# Fitting a minibinder to a Faecalicoccus response regulator

How can a small protein cover greasy side chains while also accommodating the charged and polar groups around them? That is the problem posed by this site on an osmolarity response regulator from Faecalicoccus, where leucines, isoleucines and aromatic rings lie among lysines and acidic residues.

The target sequence, possibly one domain of the protein: MGKYMDKAKEEKIVELGKYCLEHGIGLEDLKKIFSKKETTDNIHYQRFHNLAHKKVSSGEIRIDFEEQVMHKGKQILVMHEHELLILQLLMSNARETIKDEEILDLLEAHDHKITKESMVVYMSRLSHRIGKTMQEEEYIKRHWKKGYYWNQKINIRK

The starting binder, 90 residues long: QFPLLDLNGPQRLEFETGGFSFKQFVFPDLKGRPKVKLTIRPIDPNSEKKKEIALKLGELILDVFEALFPEVESTSVDAKNLIFRVHFKN

Structure prediction before any mutation:
Amino acid sequence: MGKYMDKAKEEKIVELGKYCLEHGIGLEDLKKIFSKKETTDNIHYQRFHNLAHKKVSSGEIRIDFEEQVMHKGKQILVMHEHELLILQLLMSNARETIKDEEILDLLEAHDHKITKESMVVYMSRLSHRIGKTMQEEEYIKRHWKKGYYWNQKINIRK
Amino acid sequence: QFPLLDLNGPQRLEFETGGFSFKQFVFPDLKGRPKVKLTIRPIDPNSEKKKEIALKLGELILDVFEALFPEVESTSVDAKNLIFRVHFKN
Repeated sequence: MGKYMDKAKEEKIVELGKYCLEHGIGLEDLKKIFSKKETTDNIHYQRFHNLAHKKVSSGEIRIDFEEQVMHKGKQILVMHEHELLILQLLMSNARETIKDEEILDLLEAHDHKITKESMVVYMSRLSHRIGKTMQEEEYIKRHWKKGYYWNQKINIRK
Repeated sequence: QFPLLDLNGPQRLEFETGGFSFKQFVFPDLKGRPKVKLTIRPIDPNSEKKKEIALKLGELILDVFEALFPEVESTSVDAKNLIFRVHFKN
């Protein structure tokens, strides 16, 4: 907008560039910070958005990601943010193993940085809150030394 | 106005330059709104001068986000932890 280039916009970019040069900060690396291109190769994170604001059923449970509750029959449970993040990641990639670091990075990105040891406790507590299917099967399963996966089909509701 | 940030998947970027470690997450919040979280840490954690440089650097980066991206709704600075955030519309 404006003439050939917004002068105020140009001044901010130049100011950053001069500061980087003054302090030996690499401009080529810094430019990546502003890219809006698809830079992640991680398909699991790409699918994460598929369940945003959705109502999803799986086995005996329903999760409302907009209202942040789980329905277990007539019981309604208010879900913690870290639980919803984990559920959205796992359920959006049902039957595929989500690596430990994928869960840890997701949580760190949302200000829930935890250790791998704490993650094991978080996953155990979450699994307990979810319960089991009518066939006594766990919804969340451990893939030994790799990660976790959602072991039920999901259905997205209206 | 541009399309919503196309978050086909969150972005994670990590690199070091000029004596600083940069870690950036581009992850939508639970409402699906795009968010950038940038952390700038001096590699030498004992240098108060480097911390001041990191703080100014982060502020300049936020200014450029506001200048380059009309969809920016707000920015914030956590000066104690050197965390810089950009929140986008939609």

All structures and outcomes here are computed from a structural model, so they are plausible but untested by experiment. Each round makes one replacement in the binder and is compared with the best design so far, which changes only when a replacement is carried forward.

## Round 1: G32A

What does G32A do in the binder's third strand?

Result: The design ranks about the same, and the replacement is not kept. Glycine only grazes target H53, whereas alanine rests against it and forms a hydrogen bond through its own backbone. The closer fit brings no evident advantage.

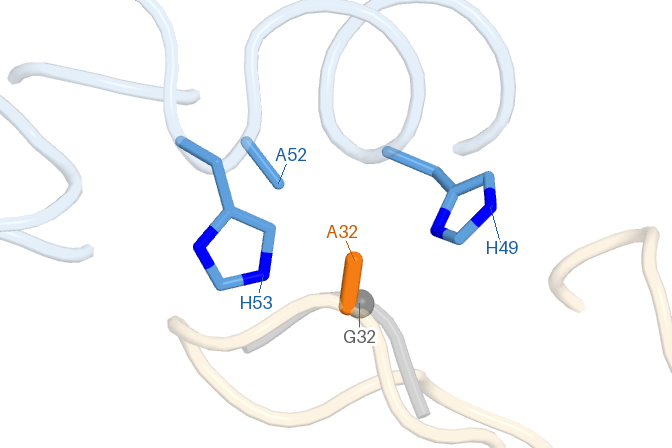
G32A near target H49, A52 and H53, with the old side chain in gray, the new one in orange and target residues in blue. Each close-up shows one of several predicted models, with close polar atoms joined by dashes; the text counts only contacts that most of the models share.

## Round 2: F69W

How does F69W, in the loop after the binder's first helix, affect the ranking?

Result: It is predicted to be neutral and is set aside. Phenylalanine just reaches target F34, while the larger tryptophan lies against it. Several binder residues already cover F34, so further coverage may add little.

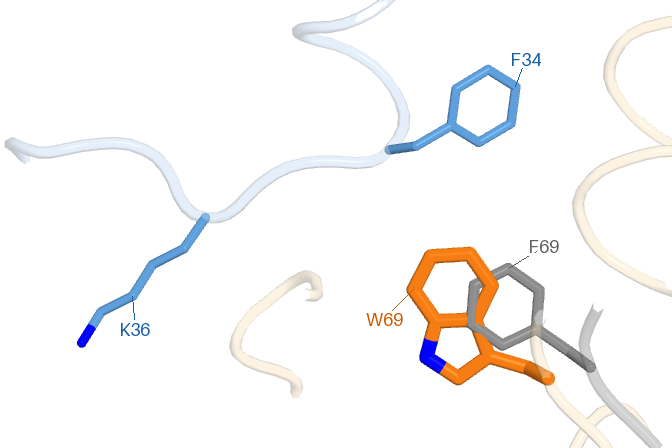
F69W beside target F34 and K36.

## Round 3: F20L

What follows from F20L in the binder's second strand?

Result: Computed binding is essentially unchanged, and F20 stays. The ring sits against target I25, which the smaller leucine hardly reaches. This particular hydrophobic contact appears dispensable.

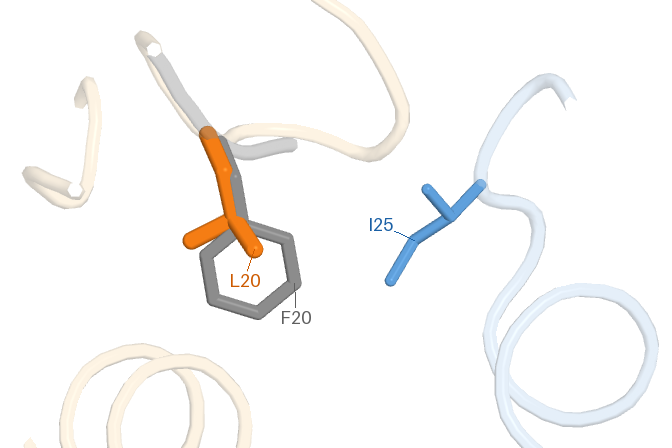
F20L next to target I25.

## Round 4: T17E

How does the binder's first strand respond to T17E?

Result: The design is level by the score, so T17 remains. Glutamate preserves threonine's hydrogen bond to the backbone of target G26 and adds contact with I25 and G26. It also brings a negative charge near target D29, while binder L57 loses touch with I25. These effects may cancel.

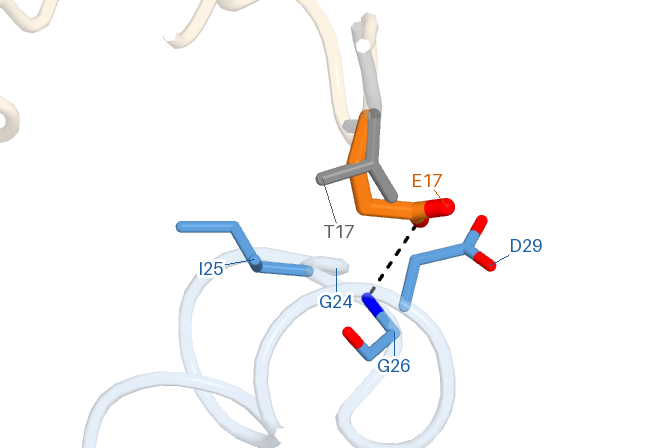
T17E with target G24, I25, G26 and D29.

## Round 5: L57R

What happens with L57R in the binder's first helix?

Result: Predicted binding is weaker, and the replacement is rejected. Leucine nestles against target Y19 and I25. Arginine still reaches I25 and hydrogen-bonds to the backbone of target H23 and G24, but gives up Y19. Binder F20, L13 and L38 also lose hydrophobic contacts, although others appear elsewhere. The new hydrogen bonds probably cannot repay the cost of putting a charge in a greasy patch.

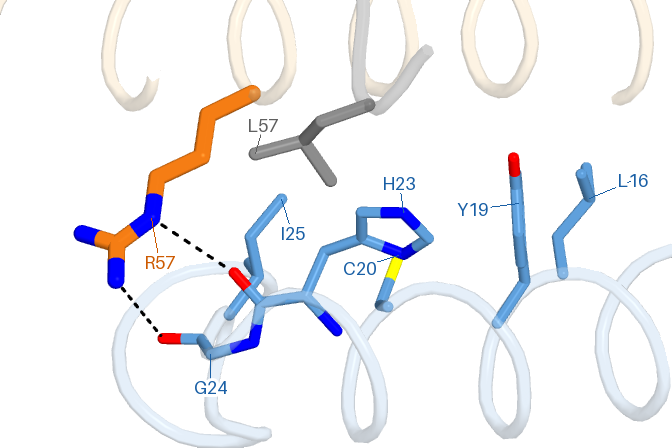
L57R among target L16, Y19, C20, H23, G24 and I25.

## Round 6: K37Y

What is the effect of K37Y in the binder's third strand?

Result: Computed binding goes up, and K37Y is carried forward. Lysine forms a salt bridge with target D111 and a hydrogen bond to the backbone of E108. Tyrosine trades these for a broad contact with E108 and A109, while binder R85 adds contact with D111. A ring covering the helix surface may be worth more than a flexible ion pair that competes with water.

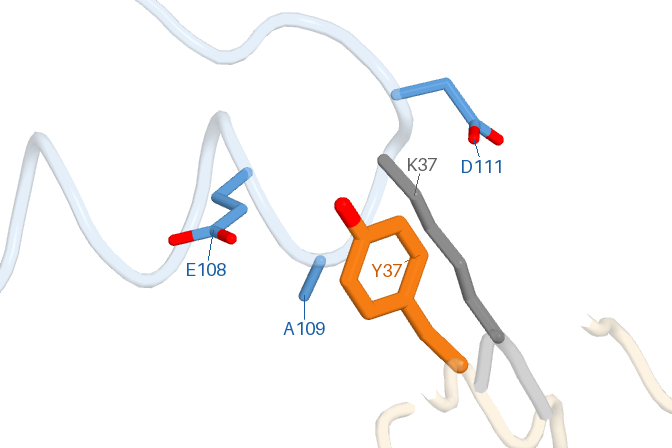
K37Y alongside target E108, A109 and D111.

## Round 7: S47D

Does S47D, in a binder loop, alter the prediction?

Result: The ranking holds steady, and S47 is retained. Neither serine nor aspartate makes lasting contact with the target, so the added charge has no obvious partner. Binder F15 and F27 each shed a contact without apparent cost.

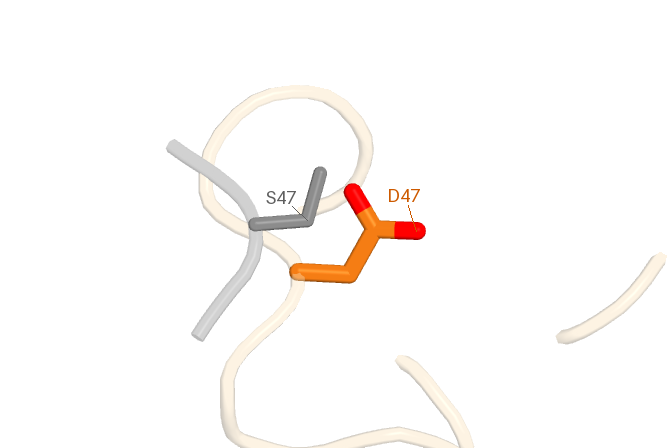
S47D, with no target residue close enough to be drawn.

## Round 8: Q24A

How does the design fare with Q24A in its second strand?

Result: It ranks worse, so Q24 stays. Glutamine both leans on target I33 and hydrogen-bonds to its backbone. Alanine does neither, and binder L5, L13 and T17 lose contacts too. Glutamine likely helps by having the reach and the amide needed to satisfy a polar backbone group beside a hydrophobic surface.

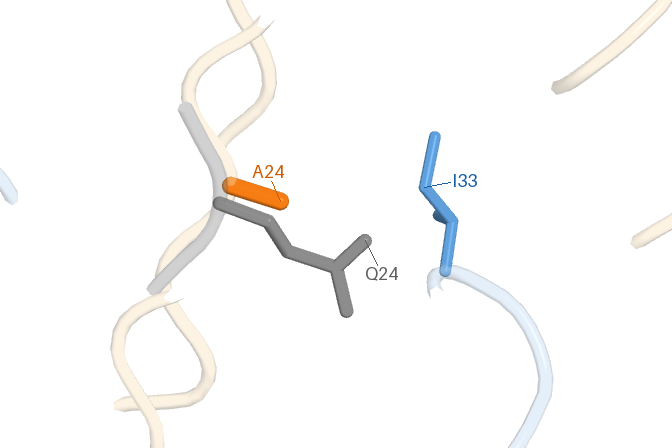
Q24A next to target I33.

## Round 9: F69Y

What does F69Y do in the loop following the binder's first helix?

Result: Predicted binding is about the same, and the replacement is dropped. Where phenylalanine only brushes target F34, tyrosine adds a hydrogen bond to its backbone. Together with round 2, this suggests that the three aromatic side chains serve about equally well here.

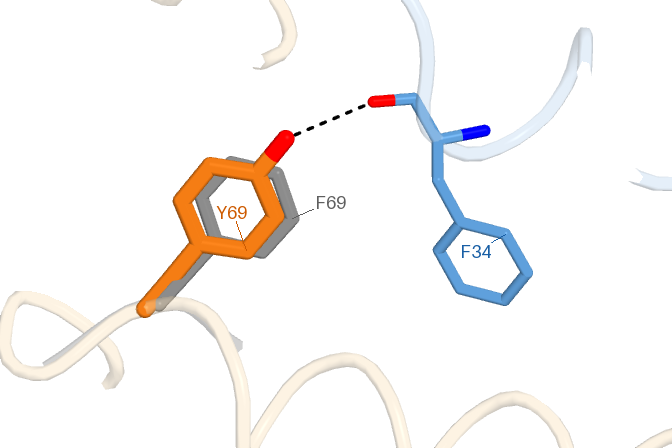
F69Y beside target F34.

## Round 10: I53W

What comes of I53W in the binder's first helix?

Result: The design ranks no better or worse, and I53 remains. Isoleucine touches target Y19 and H23. Tryptophan keeps the H23 contact and engages Y19 through a hydrogen bond from the binder's backbone. The position seems to have room for bulk without rewarding it.

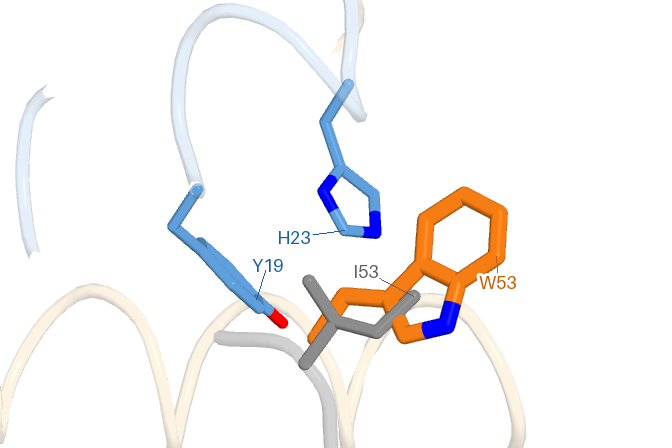
I53W with target Y19 and H23.

## Round 11: G9K

How does G9K, in the loop before the binder's first strand, compare?

Result: It is superior by the score and joins K37Y in the best design so far. Glycine has no persistent target contact, and lysine comes only lightly against target D41 and Q46, while binder D6 loses contact with target K36. These contacts do not explain the gain. Attraction to D41 or a less flexible loop might contribute.

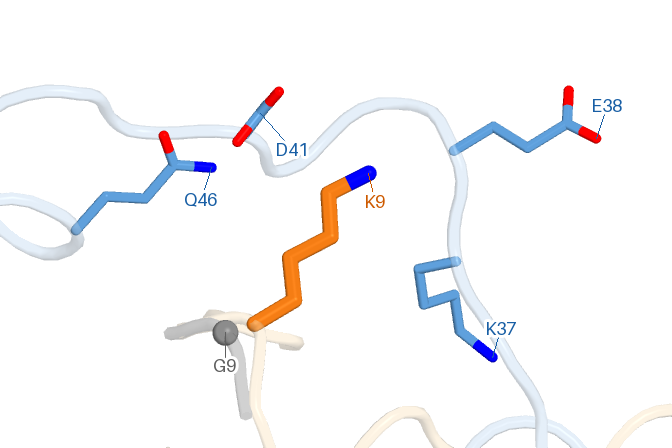
G9K near target K37, E38, D41 and Q46.

## Round 12: L60Y

What difference does L60Y make in the binder's first helix?

Result: Computed binding hardly moves, so L60 is kept. Leucine and tyrosine both lie across target E15, L16 and Y19. Either side chain apparently supplies enough nonpolar surface for this part of the target helix.

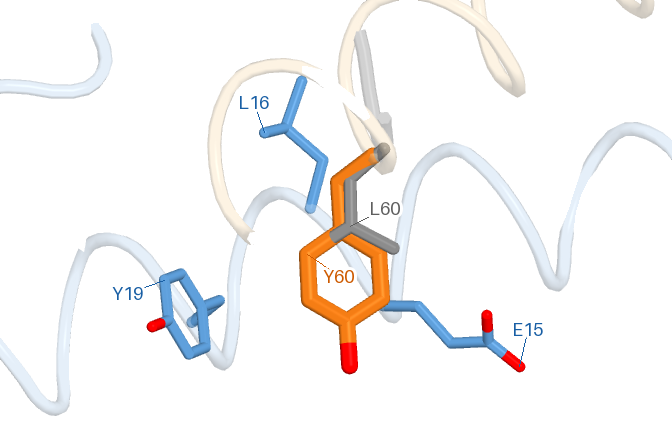
L60Y against target E15, L16 and Y19.

## Round 13: K23H

What is the outcome of K23H in the binder's second strand?

Result: The replacement is predicted to be deleterious and is discarded. Lysine forms a salt bridge with target E108, despite lying near the positive target K113. Histidine, shorter and mostly uncharged at neutral pH, holds no stable contact. The lost attraction seems to outweigh any relief from repulsion.

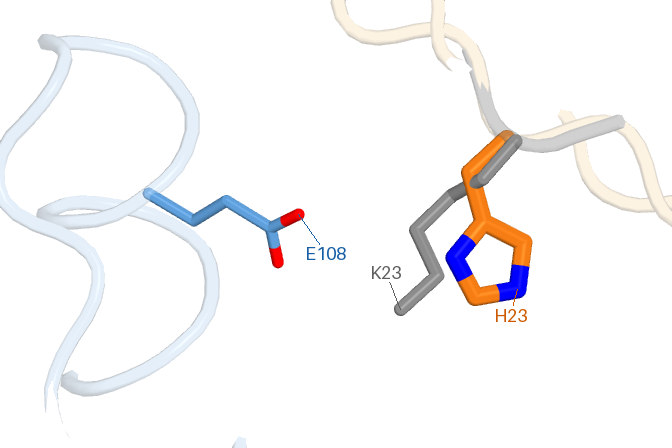
K23H near target E108.

## Round 14: F2T

How does F2T, near the binder's amino terminus, turn out?

Result: The two designs rank alike, and F2 stays. Phenylalanine rests on target F34 and S35, whereas threonine merely skims S35. A chain end is often mobile, which may explain why its contacts count for little.

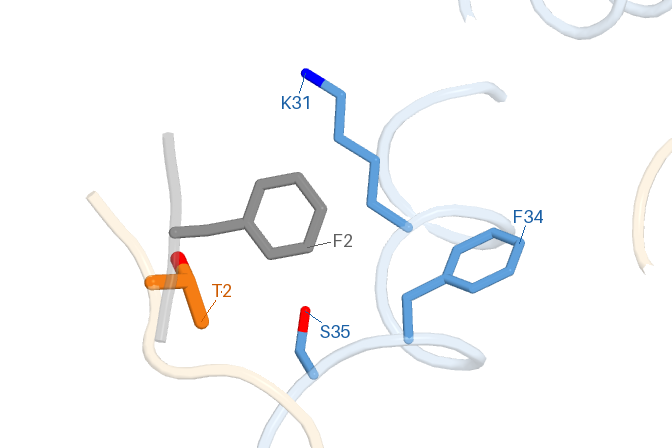
F2T with target K31, F34 and S35.

## Round 15: L68F

What does L68F do at the end of the binder's first helix?

Result: Predicted binding is comparable, and the replacement is not adopted. Leucine contacts target F34, while phenylalanine instead meets target M1, K9 and I13. One set of nonpolar contacts appears to stand in for the other.

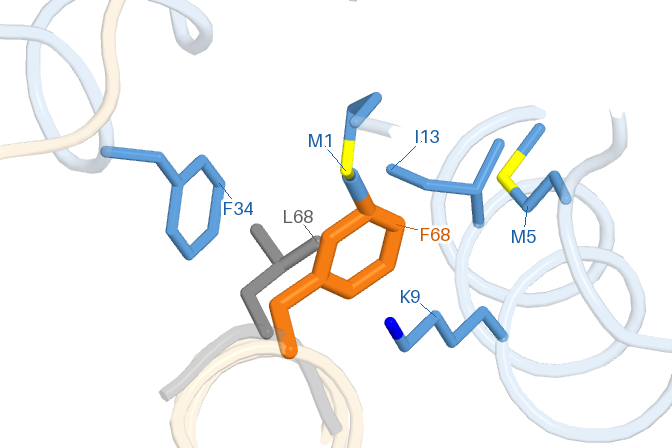
L68F among target M1, M5, K9, I13 and F34.

## Round 16: R12E

What happens when R12E reverses a charge in the binder's first strand?

Result: Computed binding goes down, and R12 is retained. Arginine forms a salt bridge with target D105, and glutamate puts a negative charge beside that same acid. Turning attraction into repulsion is the likely cause, although binder K31 and L38 also lose contacts.

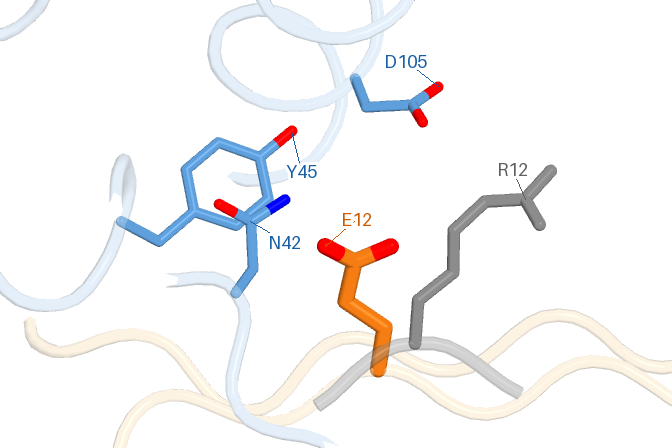
R12E near target N42, Y45 and D105.

## Round 17: P28F

How does the binder's second strand take P28F?

Result: The replacement is predicted to be beneficial and is carried forward with K37Y and G9K. In the best design so far, proline's only steady contact is a hydrogen bond from its backbone to target H110. Phenylalanine preserves this and lays its ring against target H49. The backbones of binder N8 and P10 also gain hydrogen bonds to target Q46 and N42, while a few contacts elsewhere lapse. Both the ring contact and the resettled loop may help.

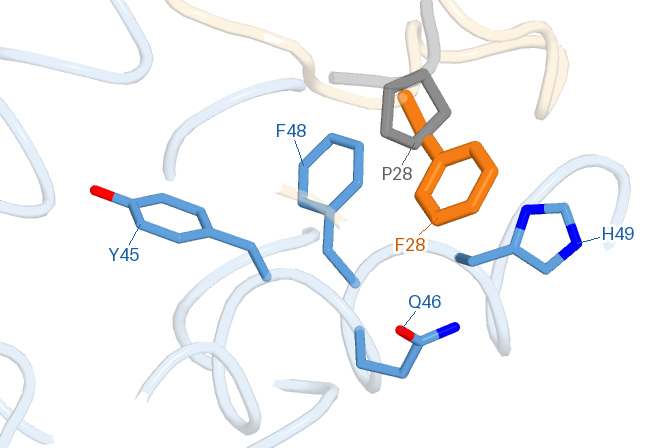
P28F beside target Y45, Q46, F48 and H49.

## Round 18: P10Y

What follows from P10Y in the loop before the binder's first strand?

Result: The design ranks far worse, and P10 stays. Proline fits against target Y45 and Q46, with its backbone hydrogen-bonded to N42. Tyrosine abandons these for target F48 and L89. The bond from binder N8 to Q46 and the salt bridge from binder K23 to E108 vanish, and binder E14 ends up near the acidic target E101 and D105. Such widespread changes suggest that the bulky ring shifts how the binder sits.

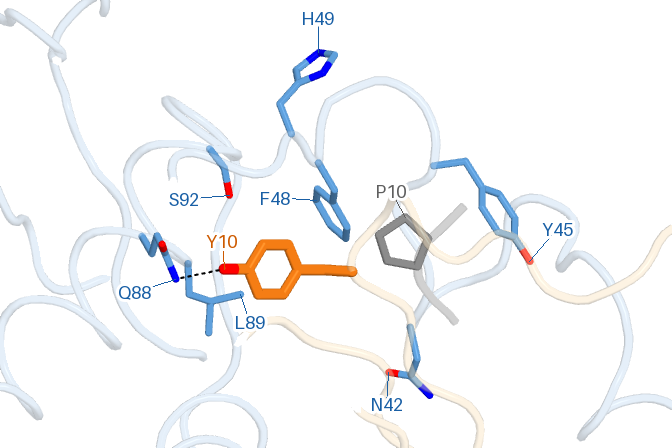
P10Y with target N42, Y45, F48, H49, Q88, L89 and S92.

## The final design

The best design overall combines K37Y, G9K and P28F. It ranks far better than the start, and its interface is predicted with confidence.

Its sequence: QFPLLDLNKPQRLEFETGGFSFKQFVFFDLKGRPKVYLTIRPIDPNSEKKKEIALKLGELILDVFEALFPEVESTSVDAKNLIFRVHFKN

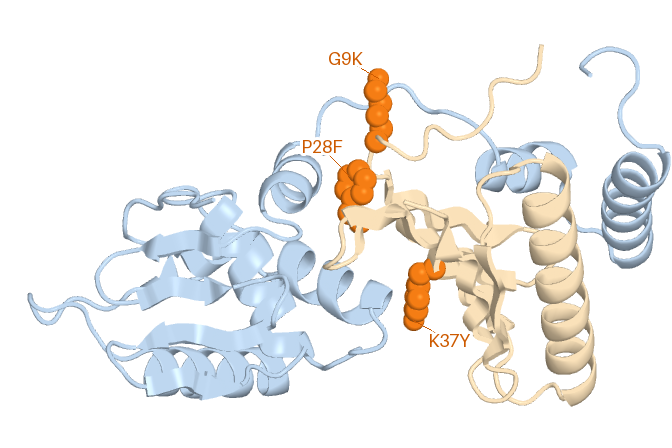
The whole final complex, with the target in pale blue, the binder in pale orange and side chains that differ from the start as orange spheres.

## What this target wants from a binder

The predictions favor hydrophobic coverage of target L16, Y19, I25, L30, I33 and F34. Binder L57, L60, I61, V64 and F65 provide it from the helix, and L13, F15 and F22 from the strands. Of these, only positions 57 and 60 are tested: leucine is preferred to arginine at 57, while 60 accepts leucine or tyrosine. Glutamine at binder 24 adds a useful hydrogen bond to the backbone of target I33.

Around target D105, E108 and A109, the model favors long, positive side chains at binder 12 and 23, and tyrosine over lysine at 37, alongside the untested rings of binder F25 and F27. It also prefers phenylalanine at binder 28 against target H49, lysine over glycine at 9, and a compact proline at 10 against target Y45 and Q46.

The predictions argue against a charge in the greasy patch, an acid facing target D105, shortening binder 23 or 24, and a bulky ring at binder 10. The replacements tried at binder 2, 17, 20, 32, 47, 53, 68 and 69 make little computed difference, so an extra contact alone is not enough reason to expect a better design.